The target was NAD(P)H dehydrogenase (quinone).

Target sequence: MSTTKIYIVYYSLHGHVGTMARRIQQGANSVQGVEATLWQVPETLSDMILKKINAPPKADDVQEIHPEQLVEADGFLFGFPSRFGVMASQFKAFFDATSEIWQSQALAGKPAGIFWSTGFHGGGQELTALTAITQLAHHGMIFVPLGYTFGSKMMEMNEVKGGSPYGAGTFAADGTRHPTELELEQAFYQGKYVAELTKKLKN

Starting minibinder: QHPWDPVPPDKQQQGAALSELYMDWKMMNPGSQDPSKREYERTLVELFAEVMGLEVSSFEEGKAYTEEFARAQ

Co-folded model of the target and the binder:
């Protein structure tokens, strides 16, 4: 009866994706027999540049992941800001560094969910998930959507929400909007959903 | 042939991230006259030029290089 390991791997510049990732971890850890670990991908911007653009410090309690460590996990959640309907270049650089484990197809058959931050409506909310699936496909991973299993809150029309049937998400605006309780509830739900699926597939 | 073609891969990665931020910021703040937003835009353009080793004679030239790089990605 081995523990099911979930790796939540994210890039966050201004903290929005990191906040979503922490709530996803809580959701995954709510599943008996699951251990969910947060990882951040390497930053490509220098410390000097990060300071000049007023980026907050990286989370000091979240370790940086190396590509080879992905093989340790039974399932994944990958999170990043959207840039024109594609994952942020820092996360793309991380996937580009996975060539050795790609060669062995070491991740094949493992489930993976996707979560994101975007600026405004029409900012590539679902497109970011769709374009990111190409990375999962190269590794033979199984994309895990939510569908409408989160329930009637998916139908909410009286407040802005960043998530979709593809995964949890948040609207960051110009960086001044923070994840809402509805967005965080879906993040918790996504963590739990992927963790339950991963545990089922492992066993 | 682009002026950034001889730039090392690590600097090109930084340039990619900066050009993405610049384009995203411009899309969210089109035509803004807010001084703090204009200063941030200038900071991104200047950082891009510095990282990519580009000698620019004006902000507009740096802006054009940043936009060209983003489109080429």

Every structure and binding outcome here was predicted by computation, and none was measured.

## Mutant 1

D24E left predicted affinity about level with the starting design, which remained the running best. In the binder's first helix, D24 only grazed target R83 and F84. The longer glutamate formed a salt bridge with R83, but this brought no evident benefit.

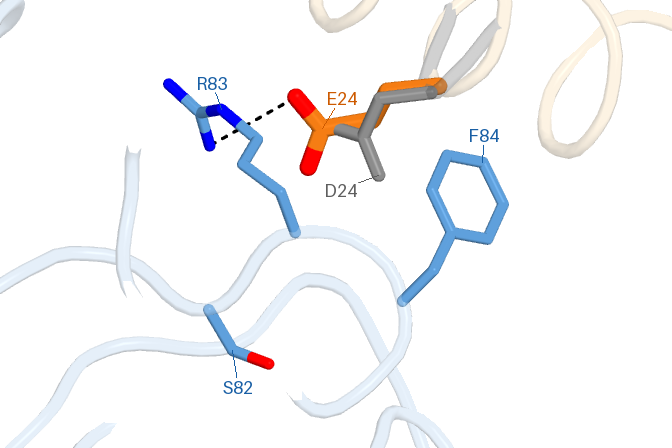
D24E near target S82, R83 and F84, with the old side chain in gray, the new one in orange and target residues in blue. Each close-up shows one of several predicted models, with close polar atoms joined by dashes; the text counts only contacts that most of the models share.

## Mutant 2

Q14H+M28S gave a large predicted loss. In the first helix, binder Q14 had rested against target L45 and hydrogen-bonded to the S46 backbone, while binder M28 had covered target F120 and D174. The mutant could not be placed reliably. Serine probably lacked methionine's reach, but the effects of the two edits could not be separated.

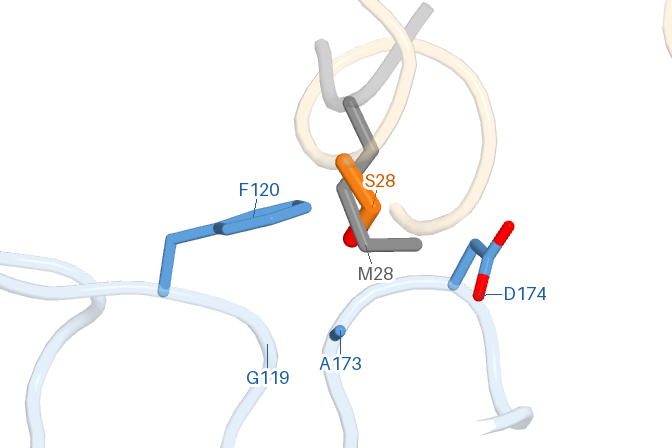
M28S beside target G119, F120, A173 and D174.

## Mutant 3

With E20Y, the modelled interface deteriorated sharply. Binder E20, in the first helix, had lain against target R83 and S89, hydrogen-bonding to the serine's backbone and side chain. No dependable binding arrangement emerged for tyrosine, whose bulky, neutral ring was presumably a poor substitute for the carboxylate.

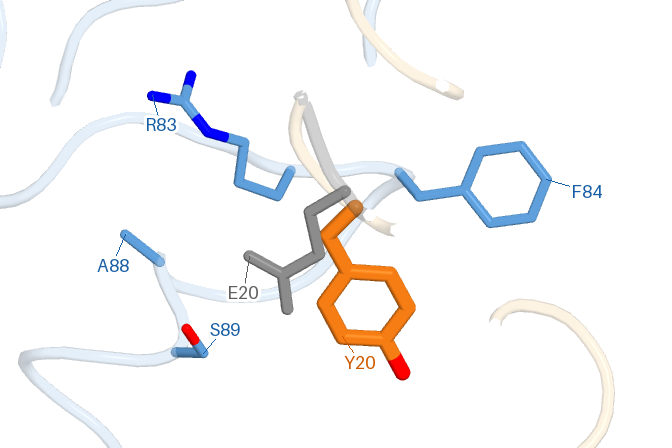
E20Y among target R83, F84, A88 and S89.

## Mutant 4

Y40K lowered predicted affinity. From the binder's second helix, Y40 had leaned on target I53, which lysine scarcely reached. A broad aromatic ring seemed to suit this hydrophobic side chain better than a flexible, charged one.

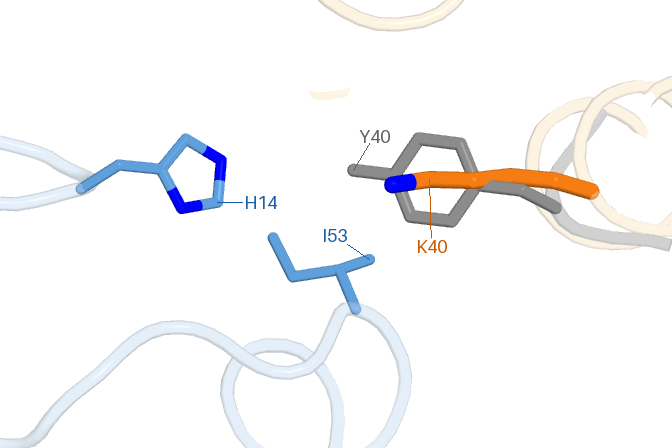
Y40K with target H14 and I53.

## Mutant 5

A17N+M28L+Y40S+V51N made the modelled interaction much weaker. In the first helix, binder A17 had met target L45, and binder M28 had met target F120 and D174. In the second, binder Y40 had covered target I53, and binder V51 had brushed target I49. The new complex was too uncertain to interpret. Polar replacements beside hydrophobic target residues were a plausible cause, though no edit was isolated.

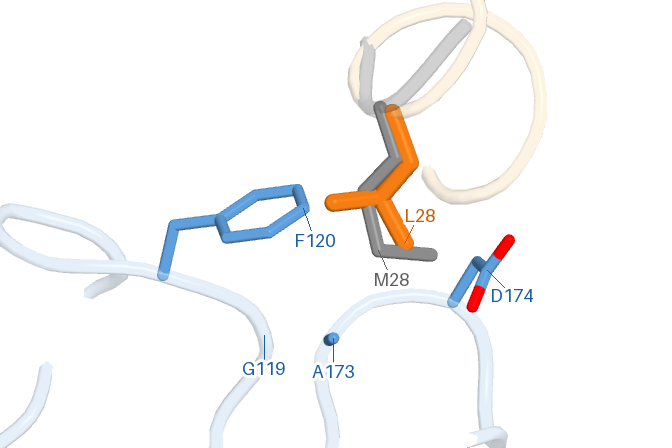
M28L, overlaid on the earlier design's pose, near target G119, F120, A173 and D174.

## Mutant 6

A16L raised predicted affinity and was carried forward as the new running best. In the first helix, binder A16 had hardly reached target S89, whereas leucine packed against it. The larger, helix-friendly side chain probably filled space that alanine had left open.

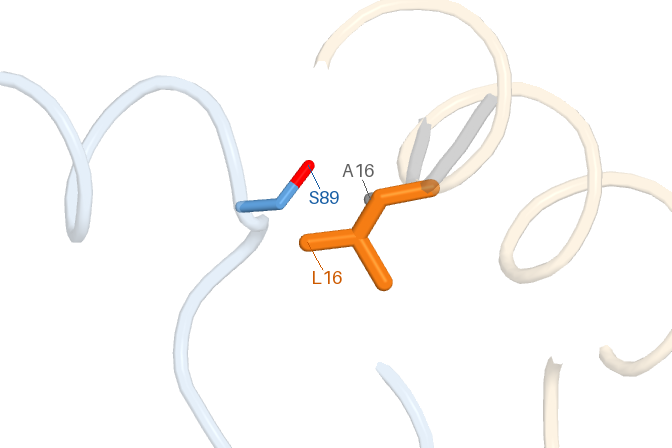
A16L next to target S89.

## Mutant 7

L18V+L21F+N29G+K37E produced a large predicted loss against the A16L design. In the first helix, binder V18 kept target I49 but lost L45, while binder F21 reached beyond target L13 to L45 and I53. Binder G29, in a loop, gave up a faint contact with target D174, and the charge reversal at second-helix position 37 removed the salt bridge to that aspartate.

Unedited residues shifted too. Binder Q14 gained a hydrogen bond to the target T44 backbone, and binder E20 traded packing against target R83 for F84. Binder L16 and A17 lost their packing against target S89 and L45, respectively. The broken salt bridge may have contributed, but it was not tested alone.

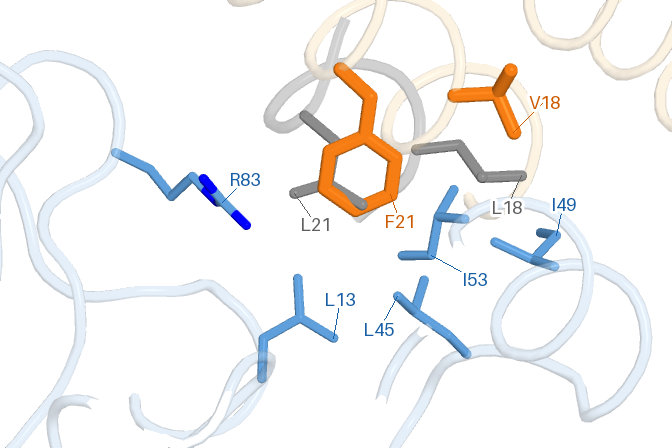
L21F and L18V with target L13, L45, I49, I53 and R83.

## Mutant 8

Predicted affinity was far lower for Q13H+E20D+D24P+L47Y. Binder Q13 had contacted target T44, binder E20 had hydrogen-bonded to target S89, and binder L47, in the second helix, had sat against target I49 and K52. No trustworthy placement showed what became of these contacts. Binder D24 had touched the target only lightly, but proline there could have distorted the first helix.

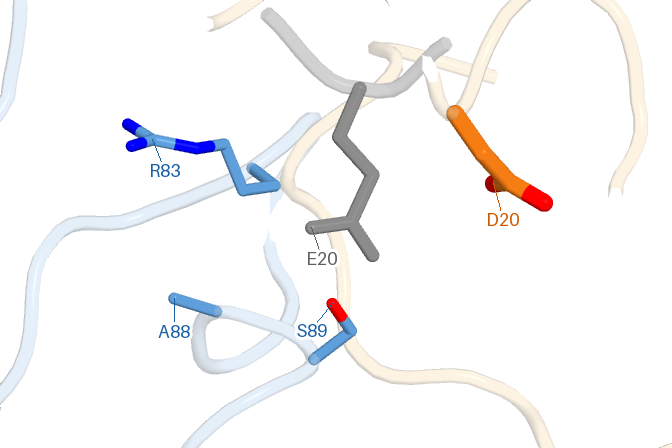
E20D, overlaid on the earlier design's pose, near target R83, A88 and S89.

## Mutant 9

The modelled interaction got weaker with Q14I. Binder Q14 had packed against target L45 and hydrogen-bonded to the S46 backbone, whereas isoleucine only skimmed target T44, L45 and I49. Its branched side chain had no amide and probably too little reach, even with hydrophobic neighbors available.

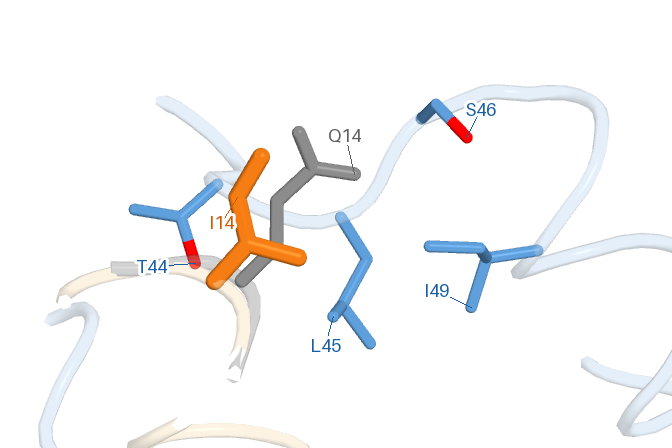
Q14I beside target T44, L45, S46 and I49.

## Mutant 10

Q14M+E20D+D24N+L47S caused the modelled interface to deteriorate greatly. Binder M14 lay against target L45 and S46 without glutamine's hydrogen bond. Binder D20 kept target R83 but lost S89, and the small binder S47 hardly reached target I49 and K52. Binder W25 also came away from target D174.

Binder N24 gained packing against target R83, and binder E50 formed a salt bridge with target K52, but these apparently did not compensate.

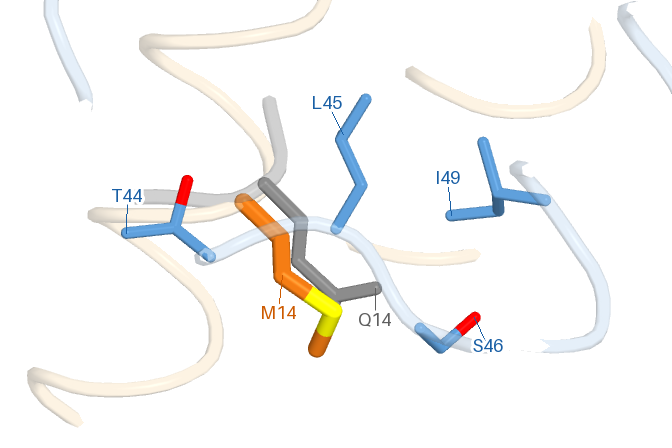
Q14M beside target T44, L45, S46 and I49.

## Mutant 11

A17L led to a large predicted loss. Binder A17 had fitted against target L45, and the leucine mutant had no reliable docking arrangement. Together with the asparagine in mutant 5, this suggested a tight space with room only for a small side chain, unlike neighboring position 16.

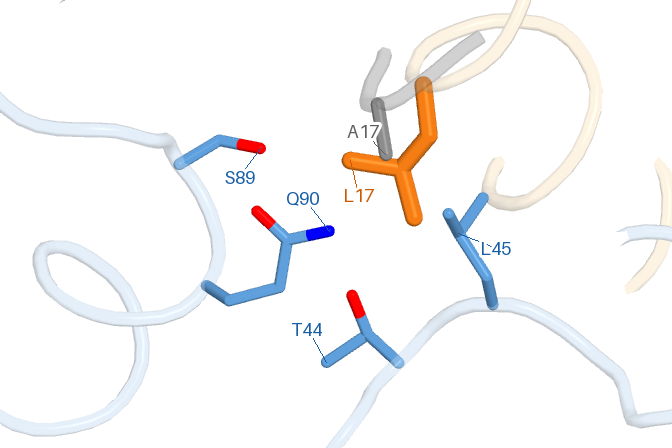
A17L among target T44, L45, S89 and Q90.

## Mutant 12

E20D alone made predicted affinity much lower. Aspartate still touched target R83 but lost the packing and hydrogen bonds with target S89, and binder W25 again parted from target D174. The charge was unchanged, so glutamate's extra methylene seemed necessary to reach the serine. This edit could have explained much of the loss in mutants 8 and 10.

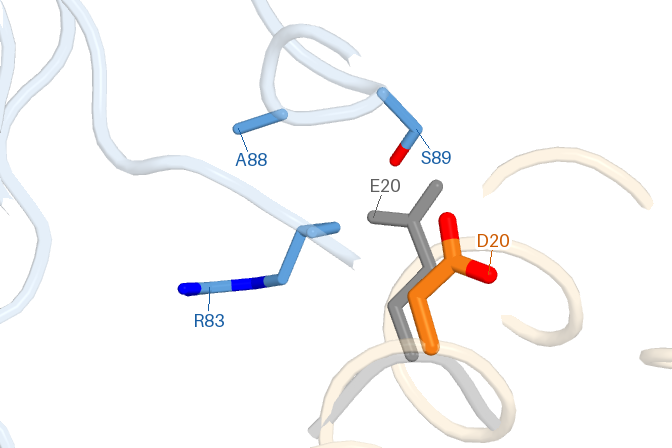
E20D with target R83, A88 and S89.

## Mutant 13

The modelled interface improved with N29F+F59L, and both edits joined A16L in the running best. In the binder's loop, N29 had only grazed target D174, whereas phenylalanine lay against target F120 and D174. Binder K37 also gained packing against D174. Position 59, in the third helix, had no lasting target contact before or after. The added aromatic surface was the likelier explanation, although neither edit was tested alone.

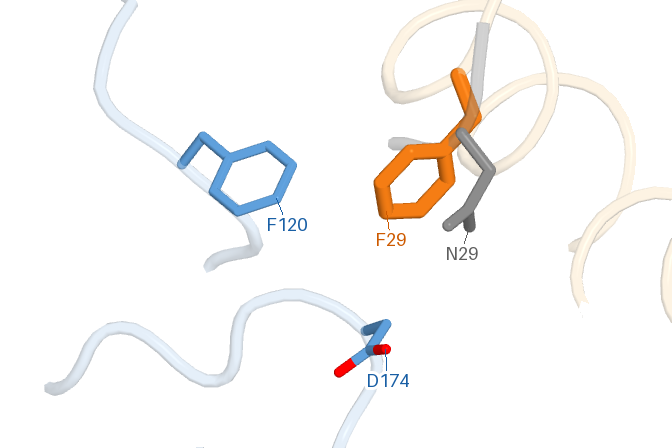
N29F near target F120 and D174.

## Mutant 14

D24I+M27V left the modelled interaction far weaker. Binder I24 packed against target R83 and F84, where aspartate had made only slight contact, and binder E20 gained a salt bridge with R83. Farther along the first helix, however, V27 barely reached target F84, which M27 had covered, and binder M28 lost contact with target G119. Losing methionine's reach may have mattered, as may placing two beta-branched residues in a helix.

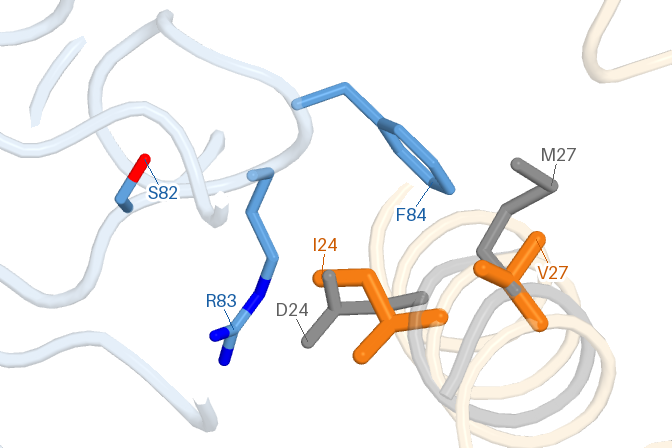
D24I and M27V with target S82, R83 and F84.

## Mutant 15

P6D+Q13L+M23E+T66V gave a predicted gain, and all four edits entered the running best. Binder L13 packed against target T44, as glutamine had. Also in the first helix, E23 met target F84, whereas M23 had lacked a steady contact in the previous running best. Binder E20 gained a salt bridge with target R83, while binder K37 lost its packing against target D174. Binder positions 6, in a loop, and 66, in the third helix, made no consistent target contact before or after. No single edit could be credited.

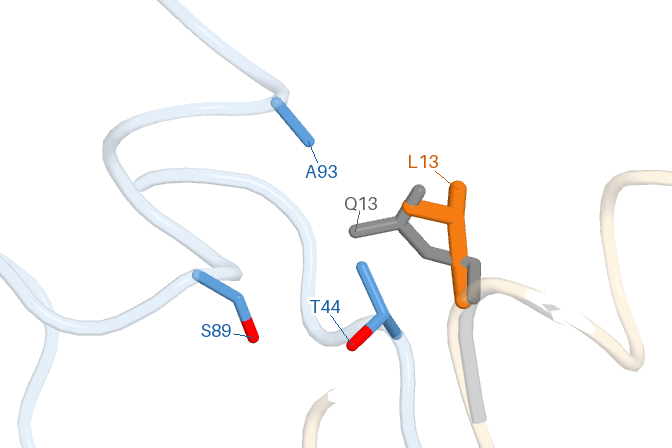
Q13L near target T44, S89 and A93.

## Mutant 16

Predicted affinity was essentially unchanged by F29H, so the running best kept phenylalanine. Binder F29 had rested against target D174, and histidine preserved that contact while adding a hydrogen bond. Either ring seemed adequate, perhaps because the new bond only repaid the cost of removing water from the polar groups.

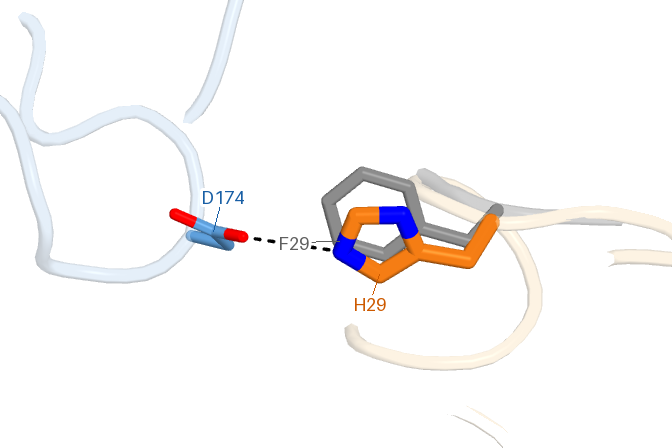
F29H next to target D174.

## Final design

The overall best was mutant 15, carrying P6D+Q13L+A16L+M23E+N29F+F59L+T66V. Its interface was confidently modelled, and its predicted affinity was far higher than that of the start.

Final sequence: QHPWDDVPPDKQLQGLALSELYEDWKMMFPGSQDPSKREYERTLVELFAEVMGLEVSSLEEGKAYVEEFARAQ

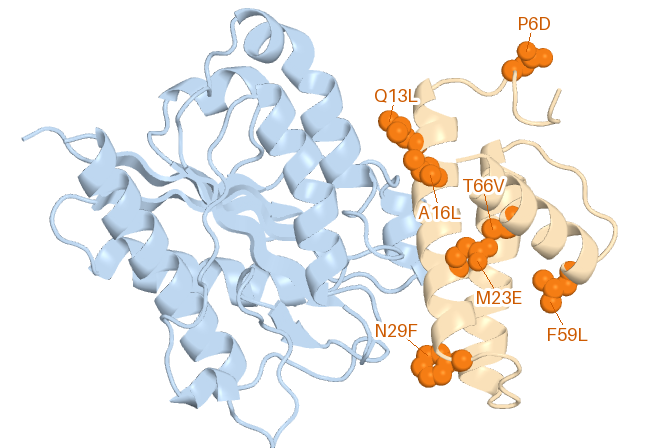
The whole final complex, with the target in pale blue, the binder in pale orange and side chains that differ from the start as orange spheres.

## What the predictions favored

The binder's first helix carried most of the modelled interface. The clearest preference was for glutamate at position 20, long enough to hydrogen-bond to target S89 while pairing with R83. Nearby, the predictions favored a small alanine at binder position 17, a larger leucine at 16, and glutamine over isoleucine at 14, although the final Q14 packed against target L45 and I49 without its earlier hydrogen bond. In the second helix, they favored aromatic Y40 over lysine against target I53.

Other preferences rested largely on combined edits and were less certain. The best design kept binder L18, L21 and L47 against the target's L13, L45, M48 and I49, and long, nonpolar binder M27 and M28 against target F84 and F120. Target D174 was met by binder W25, a positive K37 and a ring at position 29.

The predictions argued against shortening or replacing E20 with a ring, crowding position 17, and trading hydrophobic packing for small polar or charged side chains. More tentatively, they disfavored reversing the charge at 37 and adding proline or beta-branched residues to the first helix. An extra salt bridge or hydrogen bond did not by itself ensure a predicted gain.